# Fitting a nanobody to a MoaD/ThiS family protein: greasy strands, a charged corner and a glycine loop

The awkward thing about this site is that it asks for three kinds of chemistry at once. The target is a MoaD/ThiS family protein from Pelotomaculum, one of the small ubiquitin-like folds known for carrying sulfur. The face in question has hydrophobic strand residues, a corner where acidic and basic side chains sit close together, and a loop rich in glycine and alanine that offers little side chain to hold.

Target sequence: MIVLELYPPLEFKNGERKKCLAGRPEGVSAANLLEEVLQEINSSSGLACRPEDMLLVVDGRAAGGDFKVMDGQTVKIMLMAMGG

The binder is a nanobody, numbered sequentially along the chain shown rather than by an antibody scheme.

Starting binder sequence: QVKLEESGGGLVQAGGSLRLSCAASGRTSSSYQIGWFRQTPGKERELVAAISWSRGSTHYADSVKGRFTISRDNAKSTVYLQMNSLKPEDTAVYYCAAIDWGSSASYWGPGTQVTVSS

Modelled complex:
Amino acid sequence: MIVLELYPPLEFKNGERKKCLAGRPEGVSAANLLEEVLQEINSSSGLACRPEDMLLVVDGRAAGGDFKVMDGQTVKIMLMAMGG
Amino acid sequence: QVKLEESGGGLVQAGGSLRLSCAASGRTSSSYQIGWFRQTPGKERELVAAISWSRGSTHYADSVKGRFTISRDNAKSTVYLQMNSLKPEDTAVYYCAAIDWGSSASYWGPGTQVTVSS
Repeated sequence: MIVLELYPPLEFKNGERKKCLAGRPEGVSAANLLEEVLQEINSSSGLACRPEDMLLVVDGRAAGGDFKVMDGQTVKIMLMAMGG
Repeated sequence: QVKLEESGGGLVQAGGSLRLSCAASGRTSSSYQIGWFRQTPGKERELVAAISWSRGSTHYADSVKGRFTISRDNAKSTVYLQMNSLKPEDTAVYYCAAIDWGSSASYWGPGTQVTVSS
């Protein structure tokens, strides 16, 4: 099981910020995982969410696109802000 | 492919300032994010601040907001961390990291020690 944790202003369509995903026995790349997550983020208000504006931290380590996320890990997803 | 080298660490009294530099050499791309992490003995690395190479968007850990500023100079391929109002709790080895969304790679510098005396 992979735990997703979104930091404000990001939220899932149901308004929650935590979600557990079905496990991936062979792992999943951070890029593919983020693509799945972006489809579930509440963006109906026009919030622009692009991969280059996101920071992914997996168990305290920054994750590049091909980083393999494994079962039992927690992925924290943050939107980087323009101007600070 | 990208090589990172930190500089600017050292010993400073509480309330003082330091500026860390992270010089990147080799191939860079618009998909890179550059981050500063820090680590104390016996603890995991924690994110301090990050900046996107292309747009300059930033993120700060709550513990450093208002005191630290991350910036970039794309012409020099260098990212800076300006650290003001330093506290003894900021004492750590600071690492620069580059995250390439276009490949499997993340790159880390060797680290620089920052020591804040009370």

Structures and binding outcomes here are all computed; none is a laboratory measurement. The starting binder has no modelled placement that can be trusted. Each candidate below is compared with the parent, meaning the best design so far.

## CDR1 and the later half of CDR3

The first candidate is Q33K, in CDR1. In the parent, Q33 has no reliably modelled contact. Verdict: a predicted improved binder, so K33 is carried forward. The new lysine side chain hydrogen-bonds to the backbone of the target's M54 and lies against its M80. A likely reason is that a long, positively charged chain suits a spot near the target's acidic E52 and D53.

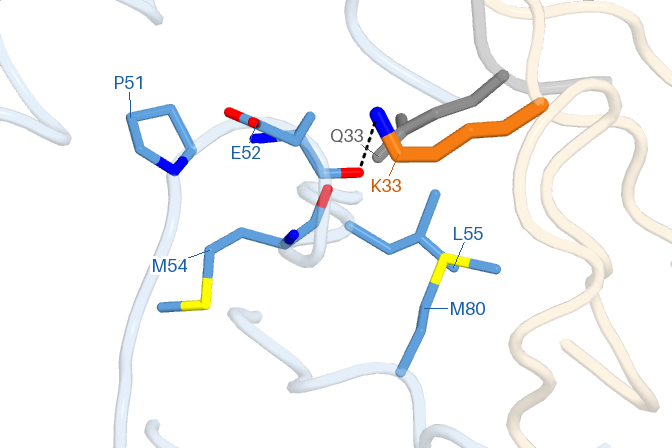
Q33K in close-up, with the old side chain gray, the new one orange and target residues P51, E52, M54, L55 and M80 blue. Dashes in these pictures mark polar contacts in a single prediction; the description keeps to bonds found in a majority of the models.

Next is S104R, in CDR3, where the parent's S104 rests against the target's D66. Predicted binding deteriorates versus the parent, and S104 stays. R104 has no dependable modelled position. Opposite charges would seem to favor arginine near D66, so the contacts leave this result unexplained.

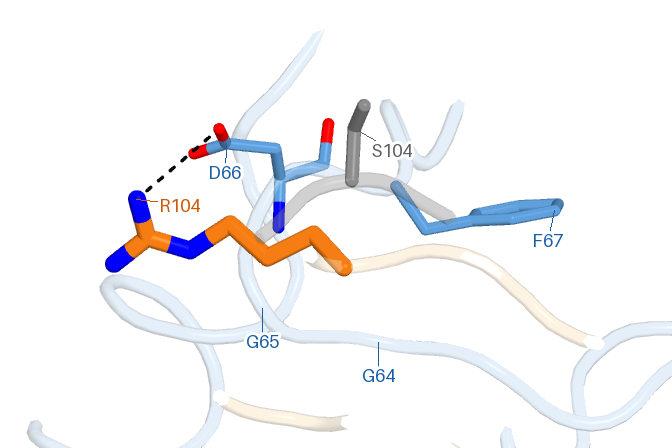
S104R in close-up, with target residues G64, G65, D66 and F67.

K33Y returns to CDR1 and replaces the lysine that bonds to the M54 backbone and touches M80 on the target. The variant's affinity probably sinks below the parent's, so K33 remains. Y33 has no trustworthy modelled contact. Tyrosine is large and can hydrogen-bond, but it lacks lysine's positive charge, which may be what this position needs.

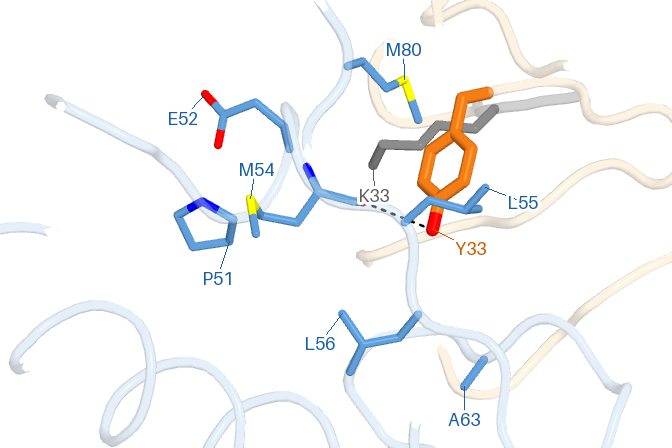
K33Y in close-up, with target residues P51, E52, M54, L55, L56, A63 and M80.

## CDR2 along the target's strands

T58I changes a CDR2 residue whose backbone hydrogen-bonds with the backbone of the target's A81. Against the parent, it likely ties on predicted binding, and T58 is kept. I58 makes the same backbone bond, while the binder's K33 additionally touches the target's E52. The side chain probably matters little here because the listed contact belongs to the backbone.

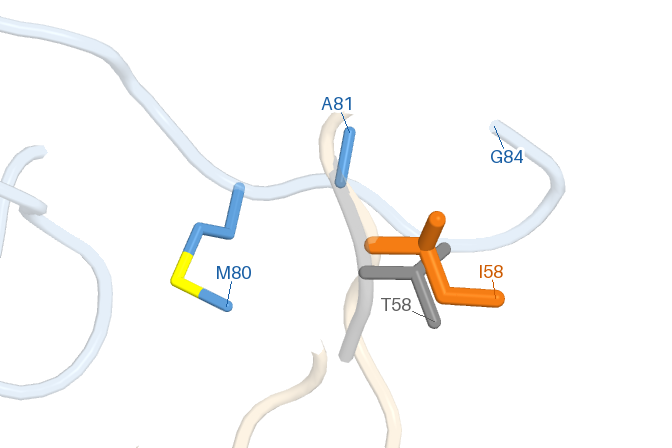
T58I in close-up, with target residues M80, A81 and G84.

H59W is one position along. The parent's H59 sits against the target's M78 and M80. In this variant, the bond with the target is predicted to be stronger than in the parent, so W59 is carried forward. The tryptophan keeps both methionines and adds the target's Y7. Elsewhere, K33 gains a hydrogen bond to the P51 backbone and contact with E52, R55 reaches the target's R50, and L47 lets go of M78. The larger aromatic surface plausibly suits this greasy patch better than histidine.

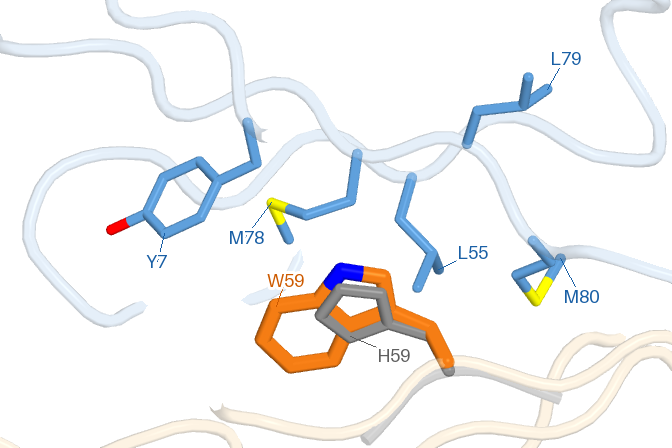
H59W in close-up, with target residues Y7, L55, M78, L79 and M80.

## CDR3 over the glycine-rich loop

D100G/S103N changes two CDR3 residues. D100 only grazes the target's G64 and G65, while S103 makes backbone-to-backbone hydrogen bonds with G65 and D66. The pair is evaluated for its predicted effect on binding, and the call is strongly unfavorable. The parent stands. Neither new residue has a confidently modelled contact. Glycine may loosen the loop, but the pair can't show which substitution does the damage.

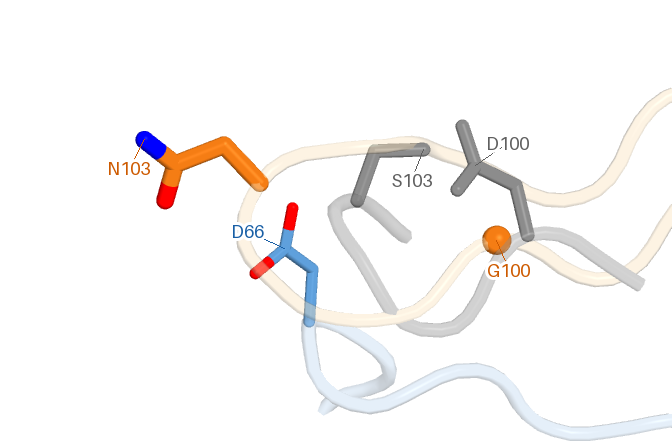
D100G/S103N in close-up, with target residue D66.

I99L is a subtle one: I99 lies against the target's A62 and A63. Verdict: a predicted impaired binder, and I99 stays. L99 touches the same two alanines, so the contact list doesn't explain the loss. Leucine matches isoleucine in size but branches differently, which hints that shape matters.

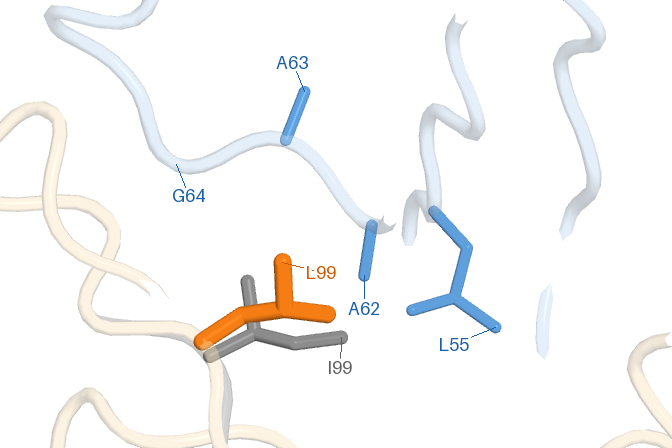
I99L in close-up, with target residues L55, A62, A63 and G64.

W101L/G102E alters the middle of the loop. W101 covers the target's A30, A31, L34, L56, G64 and G65 and has a backbone-to-backbone bond with G65; G102 just brushes D66. Predicted binding deteriorates versus the parent, so neither substitution is kept. L101 merely grazes G65, and E102 still brushes D66. K33 also trades its P51 backbone bond for one to E52, and both K33 and R55 lose their packing against E52. Losing the broad tryptophan surface is a plausible cause, though E102 also puts a negative charge near D66 and its share is unknown.

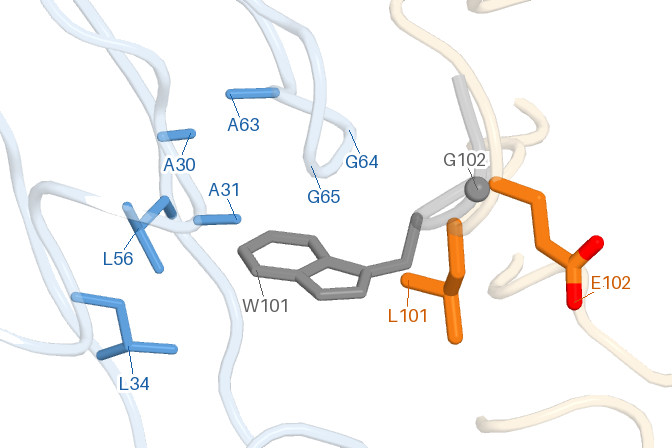
W101L/G102E in close-up, with target residues A30, A31, L34, L56, A63, G64 and G65.

S103A tests S103 by itself, the residue with backbone bonds to the target's G65 and D66. The variant's affinity probably stays level with the parent's, and S103 is retained. A103 keeps both backbone bonds, which suggests that the serine hydroxyl contributes little.

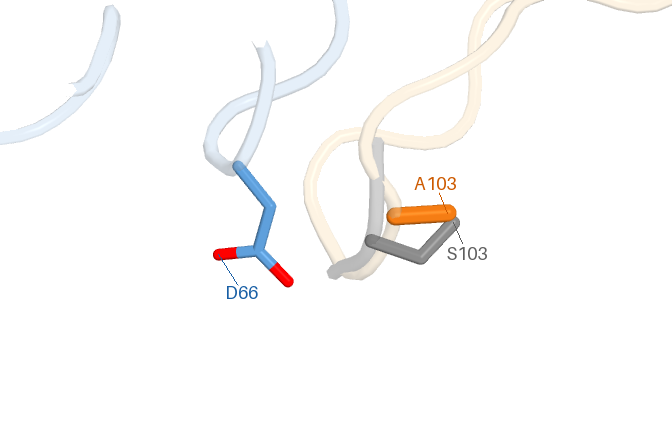
S103A in close-up, with target residue D66.

## CDR2 and the end of CDR3

S52G/S106I joins a CDR2 change to a CDR3 change. S52 lightly meets the target's E52 and M80, and S106 lightly meets A62. Against the parent, the pair likely loses on predicted binding by a wide margin, so it is dropped. I106 actually gains packing on A62 and A63, while G52 only skims M80. K33 loses its bonds to the P51 and M54 backbones and its packing on E52, gaining a bond to the E52 backbone; L47 regains M78. The disturbed lysine may be part of the problem, but the two substitutions can't be separated.

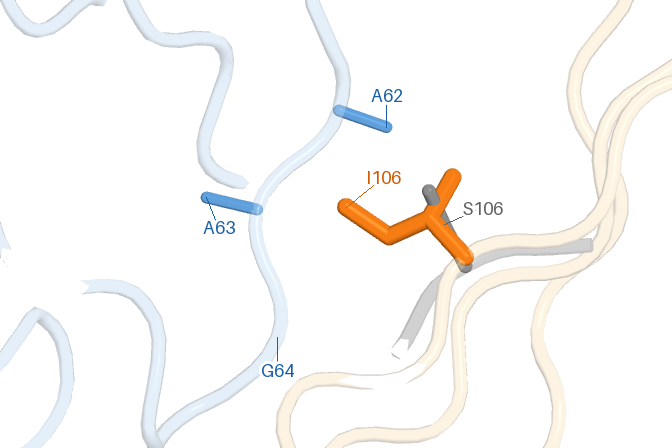
S106I in close-up, with target residues A62, A63 and G64.

S57A removes a CDR2 hydroxyl. S57 hydrogen-bonds to the target's D53 and rests on M80, A81 and M82. In this variant, the bond with the target is predicted to be as strong as in the parent, and S57 stays in place. A57 keeps M80 and A81 but gives up D53 and M82. That single polar contact is probably worth little here.

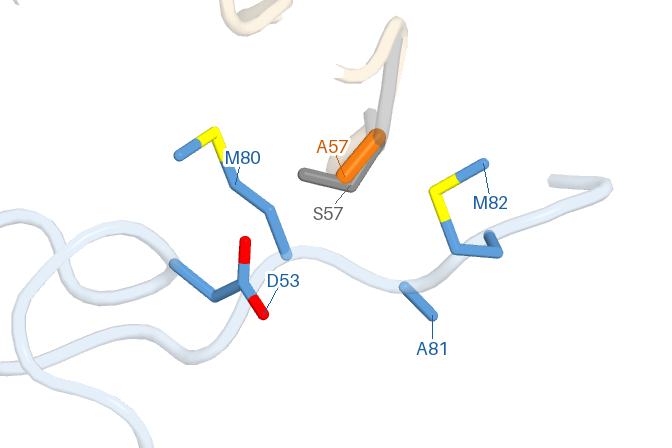
S57A in close-up, with target residues D53, M80, A81 and M82.

## CDR3 from position 99 to 104

I99L/S103K pairs leucine at 99 with a lysine at 103. The parent has I99 on the target's A62 and A63, and S103 in backbone bonds with G65 and D66. The call on predicted binding is unfavorable, and the parent is unchanged. L99 adds G64, but K103 loses both backbone bonds and only skims G64, G65, D66 and F67, while W101 loses A30. Since I99L alone is also predicted to be worse, the lysine's own effect stays uncertain.

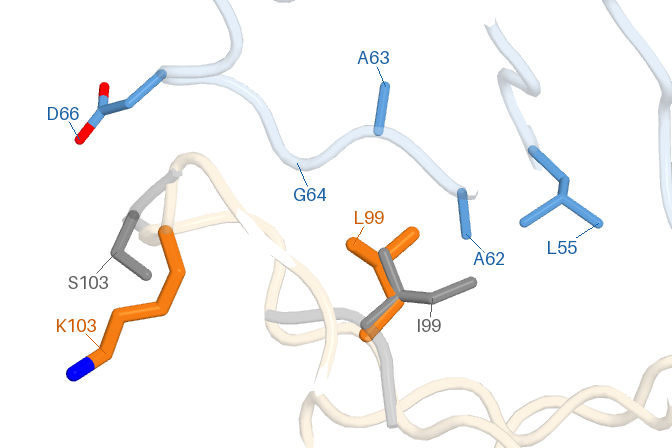
I99L/S103K in close-up, with target residues L55, A62, A63, G64 and D66.

S104P puts a proline where S104 rests against the target's D66. Verdict: a predicted impaired binder, so S104 survives again. P104 makes only faint contact with D66 and F67, and neighboring S103 loses its backbone bonds to G65 and D66. Proline restricts the backbone, which may be what disrupts them.

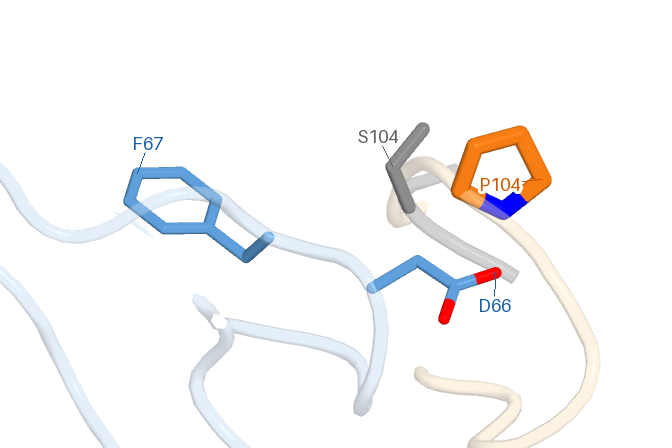
S104P in close-up, with target residues D66 and F67.

W101H changes the tryptophan alone, with its wide contact across the target's A30, A31, L34, L56, G64 and G65. Predicted binding deteriorates versus the parent, and W101 is kept. H101 holds the backbone bond with G65 but none of the packing. K33's bond to the P51 backbone and S103's two backbone bonds vanish as well. Histidine is smaller and more polar, so it probably can't replace the lost hydrophobic cover.

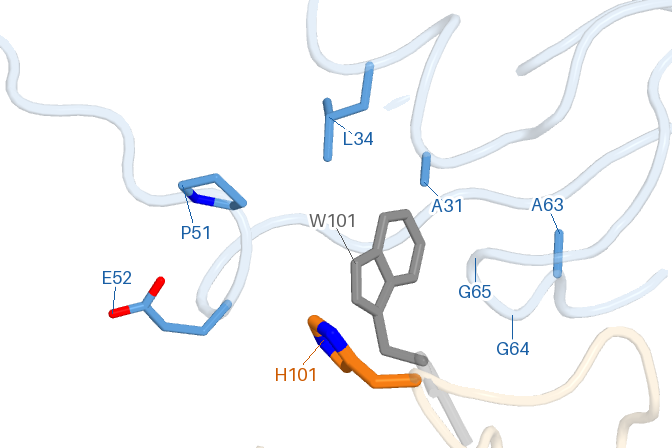
W101H in close-up, with target residues A31, L34, P51, E52, A63, G64 and G65.

I99V/S103W trims the residue on the target's A62 and A63 and enlarges the one bonded through its backbone to G65 and D66. The variant's affinity probably rises above the parent's, so V99 and W103 are both carried forward. Each keeps its predecessor's listed contacts. The additions come from other binder residues: W101 reaches the target's P51 and W108 reaches R61. The new indole has no listed packing of its own, so the contacts don't say how it might help, or which substitution matters.

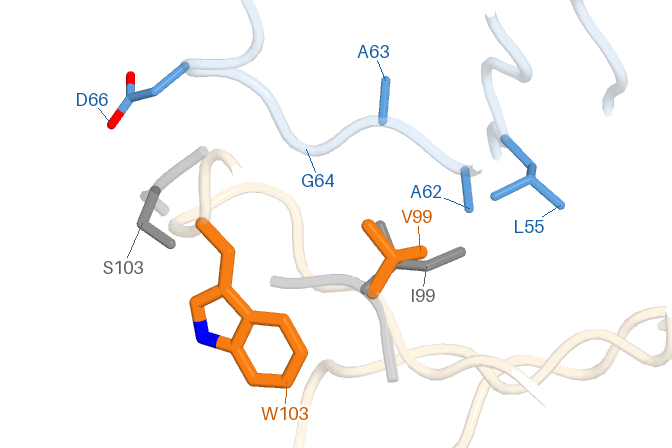
I99V/S103W in close-up, with target residues L55, A62, A63, G64 and D66.

## CDR2 at the charged corner

S52R/S57D introduces two charges. S52 lightly meets the target's E52 and M80; S57 bonds to D53 and rests on M80, A81 and M82. Against the parent, the pair likely wins on predicted binding, and R52 and D57 are carried forward. R52 forms a salt bridge with the target's D53 and bonds to the E52 backbone, despite sitting near the like-charged R50. D57 keeps its three packing contacts but now sits near like-charged D53. K33 gains the E52 backbone and L55 while losing its packing on E52, L47 gains V57, and W59 loses M80. The opposite charges of R52 and D53 offer the likeliest explanation, though the pair isn't split.

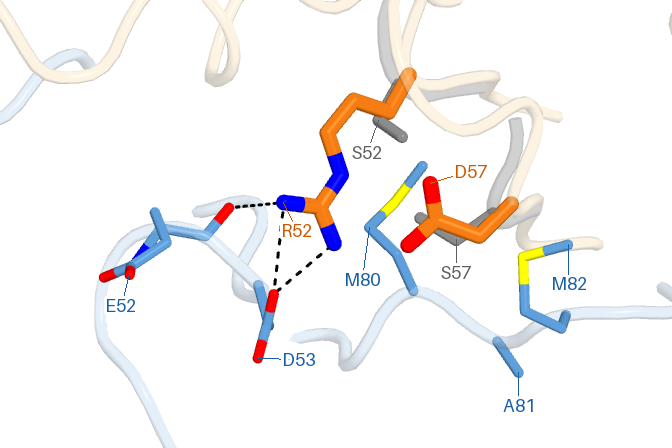
S52R/S57D in close-up, with target residues E52, D53, M80, A81 and M82.

## CDR3 against the alanine pair

V99I restores isoleucine where V99 touches the target's A62 and A63. In this variant, the bond with the target is predicted to be stronger than in the parent, so I99 is carried forward. It keeps both alanines and adds G64, and S104 gains a backbone-to-backbone bond with G64. Isoleucine's slightly greater bulk probably fills the contact better than valine.

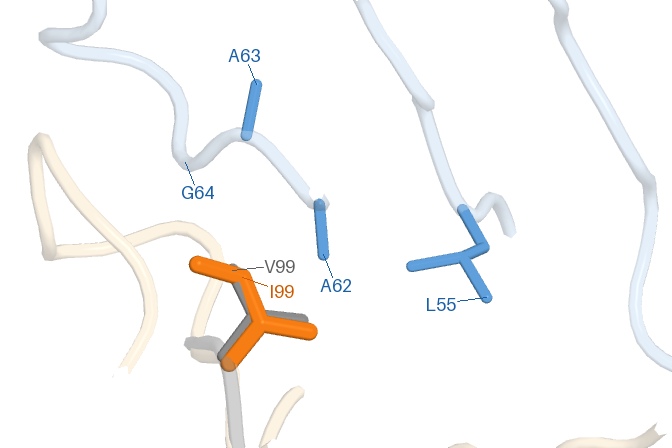
V99I in close-up, with target residues L55, A62, A63 and G64.

That variant is the overall best. It differs from the start by Q33K, S52R, S57D, H59W and S103W, is predicted to bind far better, and has a confidently modelled interface.

Final binder sequence: QVKLEESGGGLVQAGGSLRLSCAASGRTSSSYKIGWFRQTPGKERELVAAIRWSRGDTWYADSVKGRFTISRDNAKSTVYLQMNSLKPEDTAVYYCAAIDWGWSASYWGPGTQVTVSS

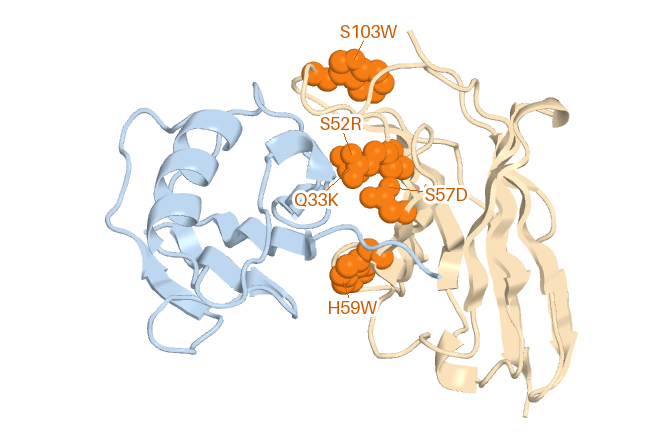
The whole final complex, with the target pale blue, the binder pale orange and the side chains that differ from the start shown as orange spheres.

## What this target wants from a binder

The predictions favor a lysine at 33, reaching the strand backbone beside the acidic corner; neither glutamine nor tyrosine does as well. They favor a broad aromatic at 59 over the target's Y7 and M78, and tryptophan at 101, where histidine alone is worse and leucine is worse alongside G102E. At 99, isoleucine looks best: leucine loses, and valine trails it once W103 is present.

At the charged corner, arginine at 52 is promising because it can pair with D53, but it is only tested together with D57. Alanine at 57 is neutral, so aspartate's own value is unknown. Position 58 tolerates isoleucine, consistent with a backbone role.

Over the glycine loop, the advice is to protect the backbone bonds. Position 103 accepts alanine, and tryptophan appears in a favorable pair, while asparagine and lysine appear only in unfavorable ones. At 104, keep the small serine and avoid arginine and proline. Be wary too of the S52G/S106I and D100G/S103N combinations, whose individual culprits remain unidentified.